# Substitutions in a nanobody against prefoldin subunit beta

The target is prefoldin subunit beta from a Euryarchaeota archaeon, part of a chaperone that captures unfolded proteins. The site considered here takes in its N-terminal tail and the helical surfaces near both ends of the chain.

Target sequence: MQNISPKVQNLIAQYQEIAQRLQTFSSQRMSLEMQVKELEQTVNQLEKSGTDDKIYRSAGSILIQTKDKDGLMSELKEHKETLEVRAKSFERQEKQLKERYDSLQKQISKELGSPVDEEEESEAG

Starting nanobody: EVQLQESGGGLVQAGGSLRLSCAASGSISSFDIIGWYRQAPGKQREVVAVILSSGSAFYVDSVKGRFTISRDNAKNTVYLQMNSLKPEDTAVYYCNVLRLRGGGYDEWGKGTLVTVSS

Folding the sequences together gives this model.
Amino acid sequence: MQNISPKVQNLIAQYQEIAQRLQTFSSQRMSLEMQVKELEQTVNQLEKSGTDDKIYRSAGSILIQTKDKDGLMSELKEHKETLEVRAKSFERQEKQLKERYDSLQKQISKELGSPVDEEEESEAG
Amino acid sequence: EVQLQESGGGLVQAGGSLRLSCAASGSISSFDIIGWYRQAPGKQREVVAVILSSGSAFYVDSVKGRFTISRDNAKNTVYLQMNSLKPEDTAVYYCNVLRLRGGGYDEWGKGTLVTVSS
């Protein structure tokens, strides 16, 4: 029966915090990537529209007809690029946190993986 | 996604025993650290016991010799046997699973209340 030292308790708490942050950042990145995909589809449909098609843009809870297809196209592409940058920022943060929790996992394994030697030494003494 | 459901809590007199179970909706063999934690009213959640993928079990001093953590991978269930219960063991008990590979995974059960009367 082995003991959890205060040092190991602290390492486990850090490990849990990092795992939770990774889960959050991954969820946020995936949400942004879905929005990027939806904007891509919207831009593709807008590019295919003809002069006879009526185009509406969302303004809060209403739709307003627009006749400025090129302006709307530019706005959507800019929004997509903004979301792509944000998604890449989350991806970089995920990578940095993964390096930290790999280090913590090794520390926890080291601290917990050798208590048998101390127990055997104590029994022999 | 793995869901956790604790059971086995209740009211018991000091000196008594309870066995908590944590049933997982999926395989628990891939988790690095599985553990039991407790939170008394107005206090921070604290670790009670952990079990590693190797099967090695570790305990905080306050429960060492009284509590035993175990796992059954075939049933996807983790147990906490609590003997010689004291009023200071009164808390909501949570199970937790941790895995870092595959983008991180930290999941908690909803908790089960243990009340130890004097």

All structures and effects below come from computation, and none from experiment. Residues are numbered sequentially along each chain, without an antibody numbering scheme. Each design is built on and compared with the baseline, the best nanobody so far. The first baseline is the starting sequence, which has no reliably modelled position on the target.

Design 1. L98I is predicted to be a neutral change. It moves a branch point in a hydrophobic CDR3 side chain, but neither version docks convincingly, so there are no contacts to compare. The baseline stays.

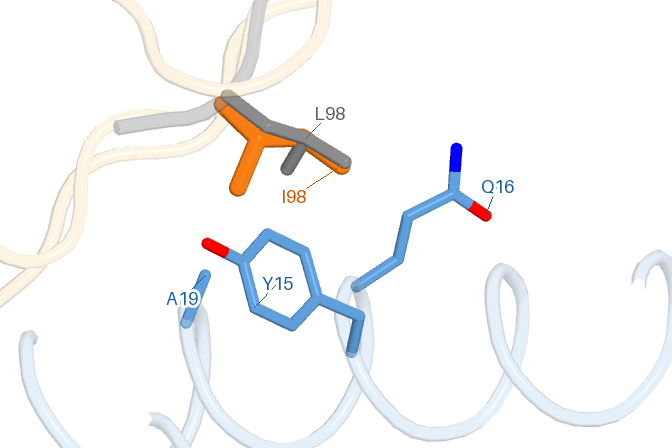
L98I near target Y15, Q16 and A19, with the old side chain gray, the new one orange and target residues blue. These views use one predicted model apiece and draw its polar contacts as dashes; only those that persist from model to model count as bonds in the text.

Design 2. The short version for F58M: likely no change in predicted binding. A flexible methionine replaces an aromatic ring in CDR2, and the nanobody's placement remains uncertain. F58 is retained.

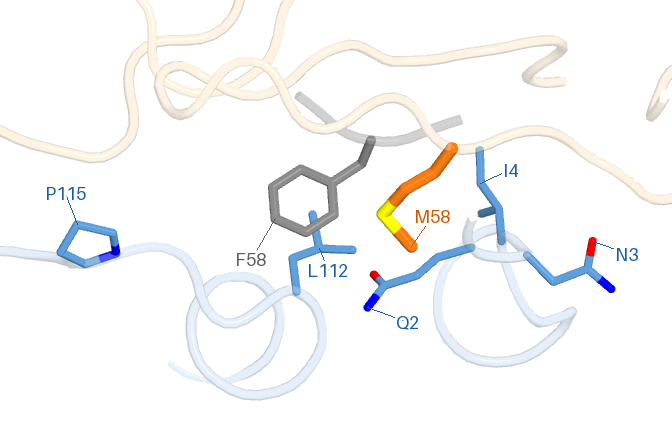
F58M with target Q2, N3, I4 and L112.

Design 3. Y59L + D106E appears to have no effect on computed binding. CDR2 trades a ring for an aliphatic group and an acidic side chain in CDR3 lengthens, yet no dependable interface emerges. Neither substitution is kept.

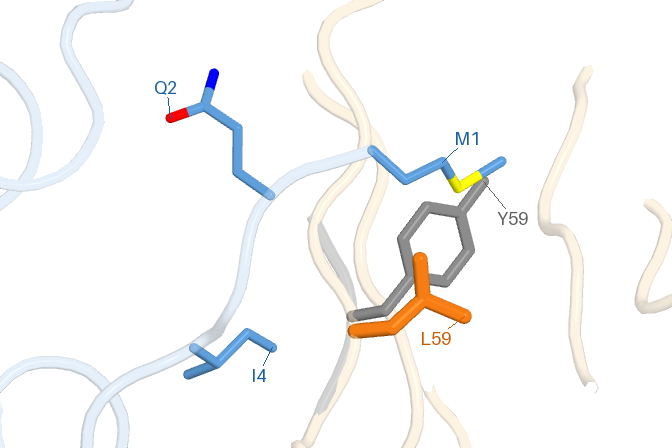
Y59L with target M1, Q2 and I4.

Design 4. If we introduce E107S, predicted binding holds steady. Removing this negative charge from CDR3 leaves the nanobody as poorly placed as before, and the baseline stands.

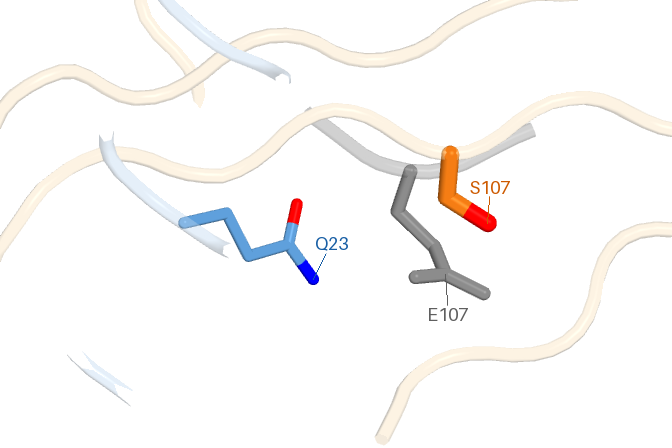
E107S with target Q23.

Design 5. With F58K, the modelled complex is about as strong as before. A positive charge in place of the CDR2 ring brings no trustworthy pose, so the tie says little about what this position prefers. The starting sequence remains the baseline.

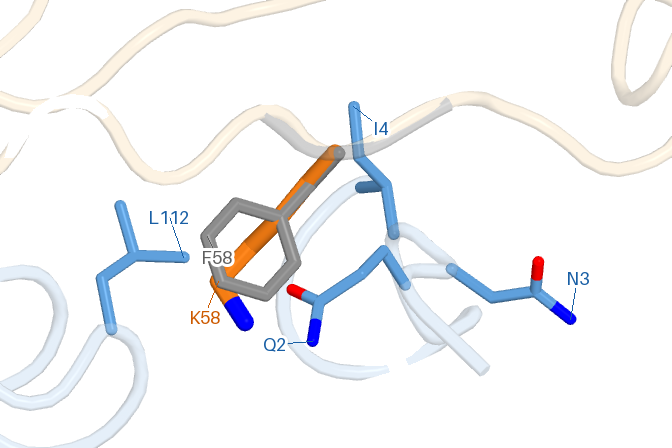
F58K with target Q2, N3, I4 and L112, the old binder laid onto the new pose.

Design 6. After G103W + G104P, the nanobody is predicted to hold the target far more tightly than the baseline does. Where CDR3 had glycines and no settled placement, P104 now rests against target A19, L22 and Y101, while W103 grazes target L22 and Y101. Glycine is flexible and offers no side chain, so the pair plausibly both stiffens the loop and supplies nonpolar surface, though their shares cannot be separated. This becomes the baseline.

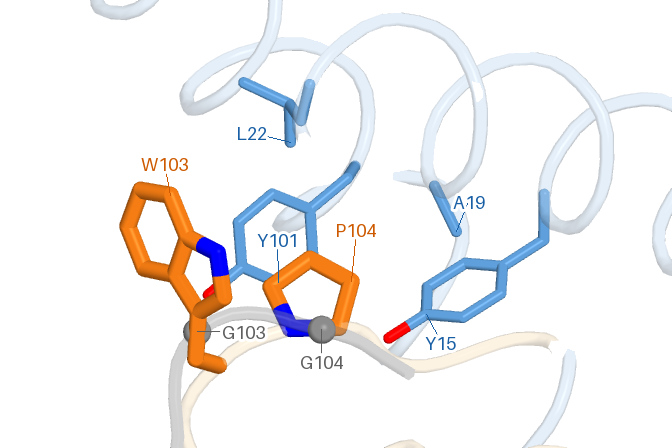
G103W + G104P with target Y15, A19, L22 and Y101, the old binder laid onto the new pose.

Design 7. I33V + L100F is predicted to be a worse binder. In CDR1, I33 brushes target I108 and L112, whereas the shorter valine makes no lasting contact. In CDR3, F100 keeps the leucine's packing on target Y15 and leans on target Q105, but the backbone hydrogen bond to Q105 disappears. Binder R101 also leaves target V116, and binder D106 leaves target Q16. Either substitution could be responsible, and both are dropped.

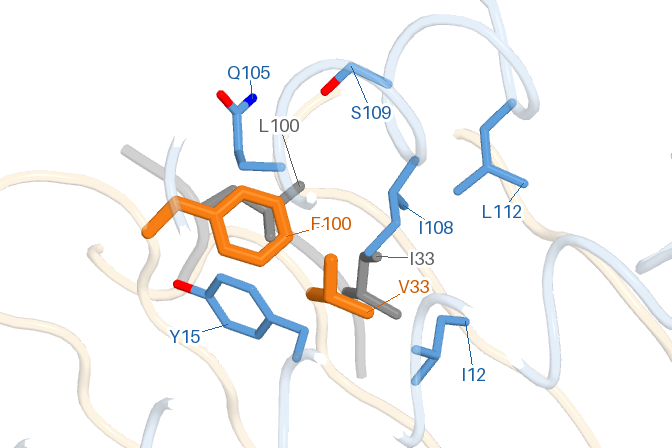
I33V + L100F with target I12, Y15, Q105, I108 and L112.

Design 8. The short version for L100V + P104L: much worse predicted binding. The baseline's L100 lies against target Y15 and its P104 against target A19, L22 and Y101, but this variant cannot be placed reliably at all. Valine has less reach and leucine lacks proline's backbone constraint, so either might unsettle CDR3. The baseline is unchanged.

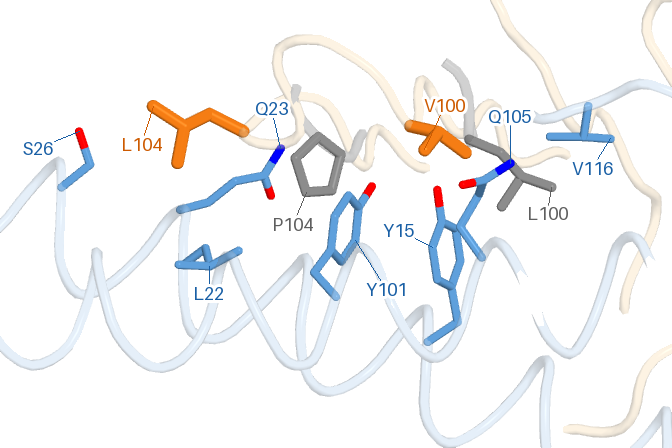
L100V + P104L with target Y15, L22, Y101 and Q105.

Design 9. L52F + P104S appears to impair modelled binding severely. L52 in CDR2 normally meets target L112, and P104 covers the patch around target L22. With a bulkier ring at the first position and a small polar group at the second, the defined pose is lost. Proline removal is a suspect shared with design 8, but is not isolated here. Both substitutions are discarded.

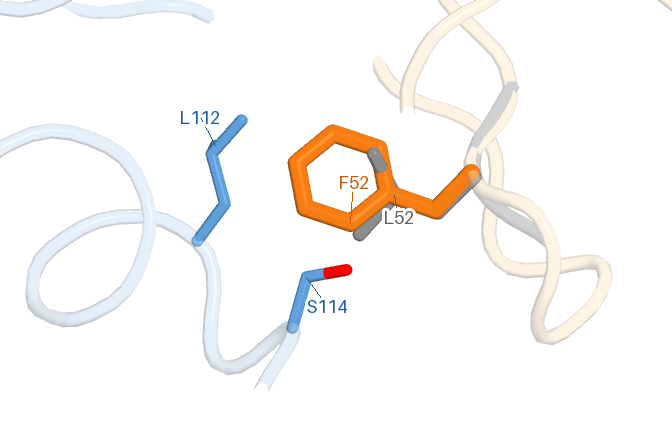
L52F with target L112 and S114, the variant laid onto the earlier design's pose.

Design 10. If we introduce P104M, the prediction is far looser binding. Methionine still touches target Y101 but gives up target A19 and L22. Binder D106 loses its packing and hydrogen bonding with target Q20, while binder Y37 gains contact with target I12. This single substitution shows that a hydrophobic side chain is not enough: proline's compact ring and restricted backbone probably both matter. P104 stays.

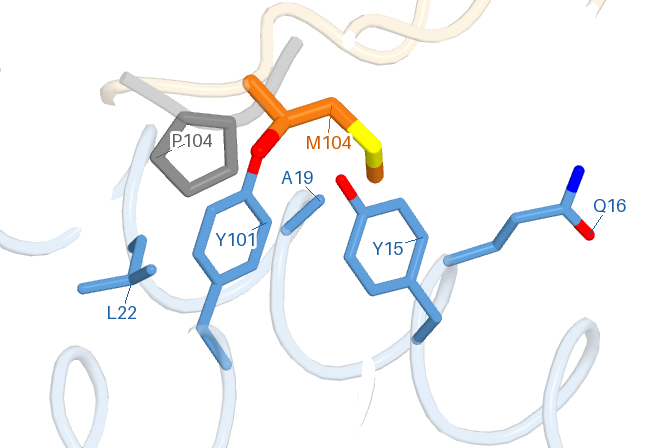
P104M with target Y15, A19, L22 and Y101.

Design 11. With L100M, the modelled complex keeps about the same strength. Like leucine, methionine packs on target Y15, and it also lies along target Q105 and I108. Its backbone hydrogen bond switches from target Q105 to Y15, and binder R101 loses touch with target V116. Gains and losses seem to balance, and the baseline stays.

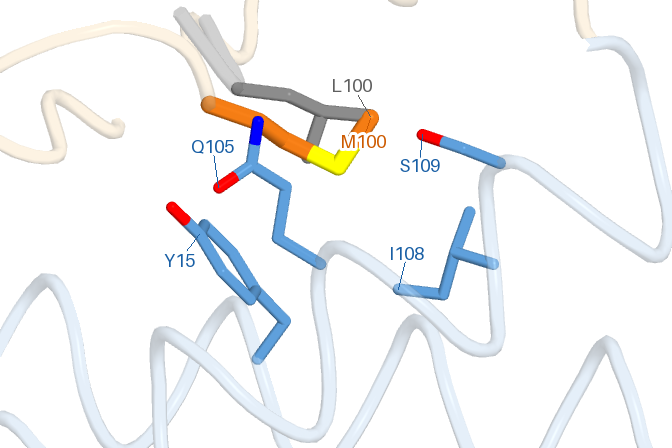
L100M with target Y15, Q105 and I108.

Design 12. After Y59L + D106L, the nanobody is expected to hold on about as tightly as the baseline. L59 preserves the tyrosine's packing on target M1 and its backbone pairing with target Q2 and I4, which suggests the ring is dispensable. L106 keeps the aspartate's packing on target Q16 and backbone bond to target Q23, but abandons target Q20. Contacts around the target's tail reshuffle, and binder N96 loses its hydrogen bond to target Q16. Neither substitution is adopted.

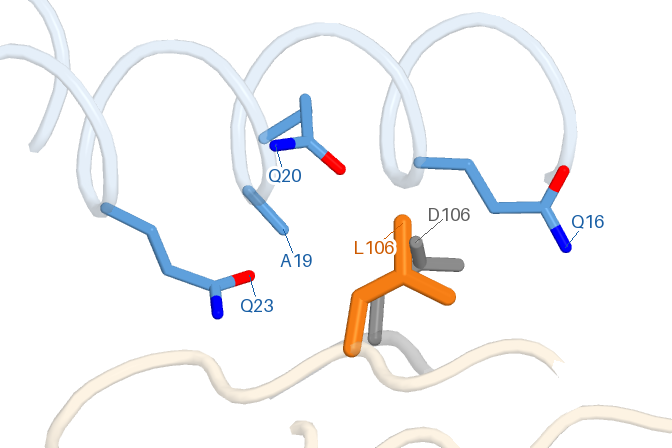
D106L with target Q16, A19, Q20 and Q23.

Design 13. D106T is predicted to be a better binder. Aspartate packs on target Q16 and Q20 and hydrogen-bonds to Q20. Threonine gives up that bonding, packs on target A19 and Q20, and keeps the backbone bond to target Q23. Binder Y105 gains contact with target Q23, while binder R101 leaves target V116. A small, uncharged side chain may sit more comfortably against this neutral stretch of helix. This is the new baseline.

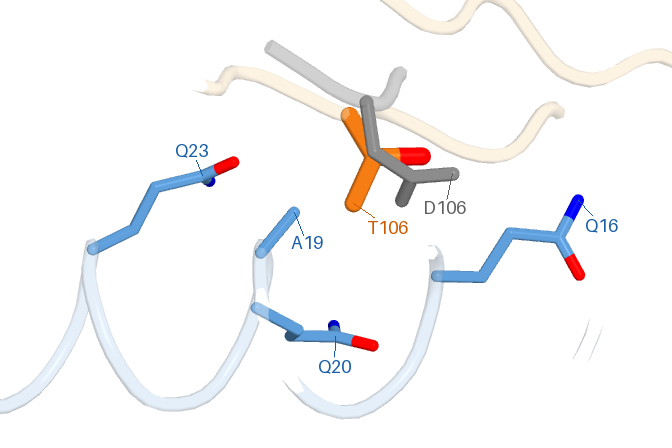
D106T with target Q16, A19, Q20 and Q23.

Design 14. The short version for F58Y: likely no change in computed affinity. Both rings pack on target Q2, I4 and L112, and the added hydroxyl bonds to the backbone of target L112. That bond may only repay the cost of taking the hydroxyl out of water. F58 stays.

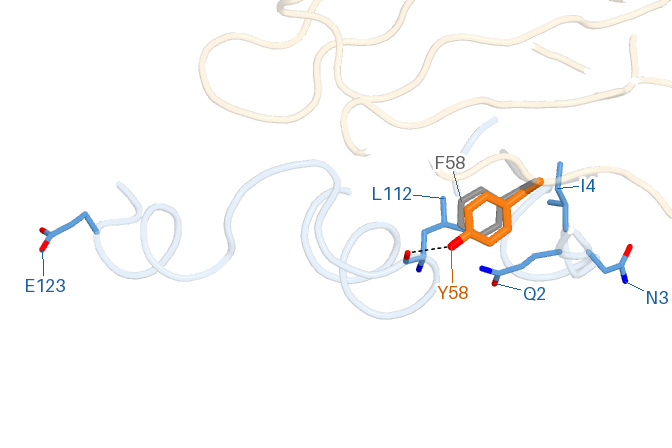
F58Y with target Q2, N3, I4 and L112.

Design 15. S54H + N96L appears to impair predicted binding greatly. Position 54 in CDR2 has no persistent target contact with either residue. In CDR3, N96 hydrogen-bonds to target Q16, whereas leucine can only pack against it, and framework Y37 loses its bond to Q16 too. Leaving that glutamine without these polar partners is a plausible cause, although design 12 tolerated losing the N96 bond and a histidine effect cannot be excluded. Both substitutions are dropped.

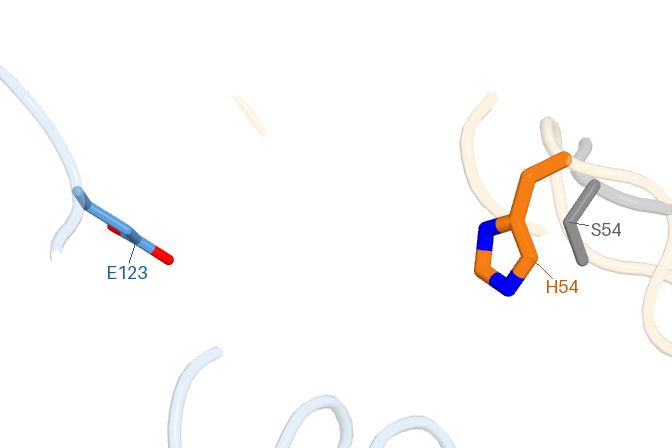
S54H with target E123.

Design 16. If we introduce P104F + T106D, the model gives much looser binding. The proline's contacts with target A19, L22 and Y101 and the threonine's with target A19, Q20 and Q23 give way to an uncertain pose. Since D106 supported a defined complex in design 6, replacing proline is the likelier cause of the collapse. The baseline stands.

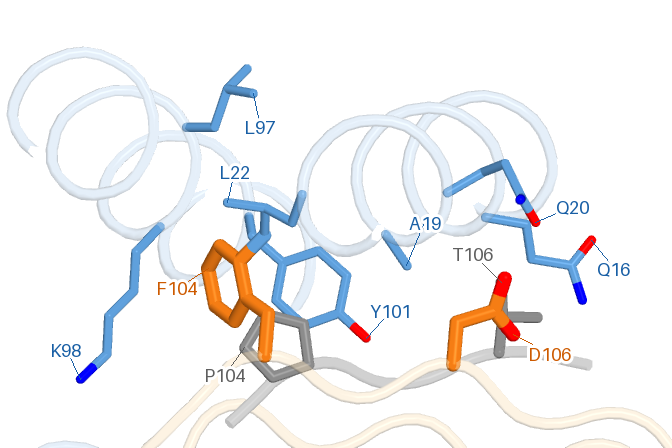
P104F + T106D with target A19, Q20, L22 and Y101.

Design 17. Owing to L100M + W103Y, the modelled complex strengthens. W103 in this baseline packs on target L22 and K98, while tyrosine keeps L22 and hydrogen-bonds to target E94. M100 retains the leucine's packing on target Y15 and I108, adds Q105, and exchanges backbone bonds to target Y101 and Q105 for a bond to Y15. Binder I33 also settles against target I12. L100M alone was neutral on an earlier baseline, which points toward the tyrosine, though the pair may act together. Both are carried forward.

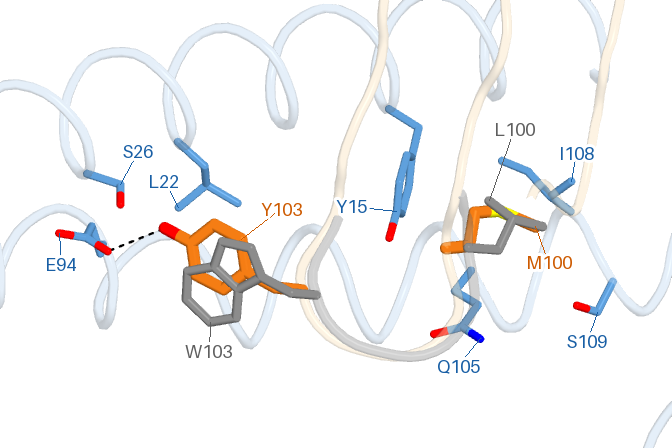
L100M + W103Y with target Y15, L22, E94, Q105 and I108.

Design 18. After L52I, the predicted grip on the target is about the same as the baseline's. Leucine and isoleucine both pack on target L112, so this hydrophobic contact seems to accept either shape. L52 is retained.

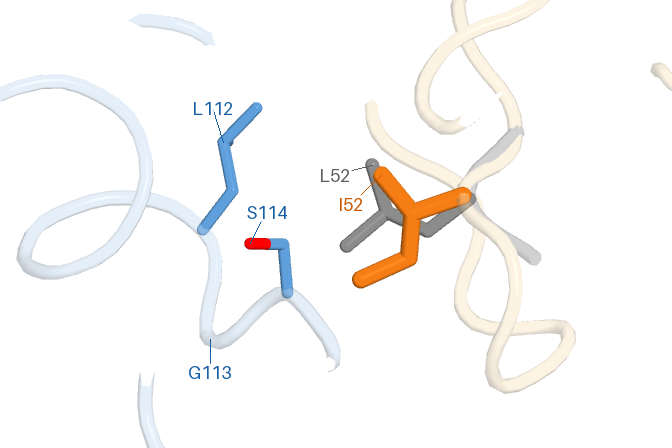
L52I with target L112, G113 and S114.

The best nanobody overall is design 17, which differs from the start by L100M + G103Y + G104P + D106T. It has a confidently modelled interface and is predicted to bind far better than the starting sequence.

Final nanobody: EVQLQESGGGLVQAGGSLRLSCAASGSISSFDIIGWYRQAPGKQREVVAVILSSGSAFYVDSVKGRFTISRDNAKNTVYLQMNSLKPEDTAVYYCNVLRMRGYPYTEWGKGTLVTVSS

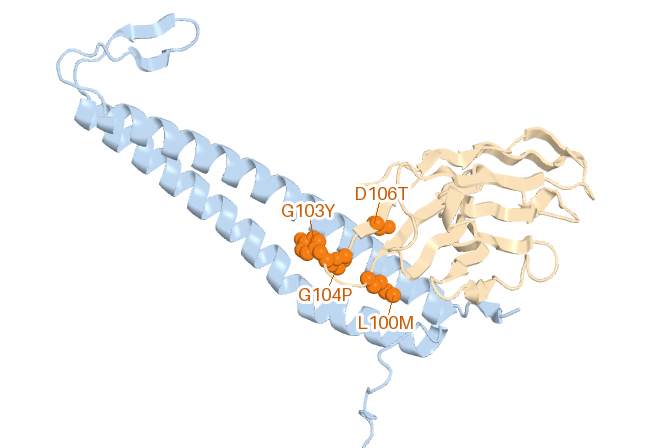
The whole final complex, with the target pale blue, the binder pale orange and side chains that differ from the start as orange spheres.

For this target, the predictions favor a CDR3 shaped to lie against the helices. The clearest preference is proline at binder position 104, facing target Y15, A19, L22 and Y101. Beside it, they favor tyrosine at 103, which combines packing on target L22 with a bond to target E94, and threonine over aspartate at 106. Position 100 suits a flexible hydrophobic residue, methionine or leucine, against target Y15 and I108. Polar N96 and Y37 provide partners for target Q16.

CDR2 holds the target's tail through backbone pairing at position 59 and an aromatic ring, phenylalanine or tyrosine, at 58, while leucine or isoleucine at 52 covers target L112. Above all, the predictions argue against replacing P104, since every design that does so fares far worse. More tentatively, because these substitutions come in pairs, they discourage making position 96 hydrophobic, shortening I33, or placing phenylalanine or valine at 100.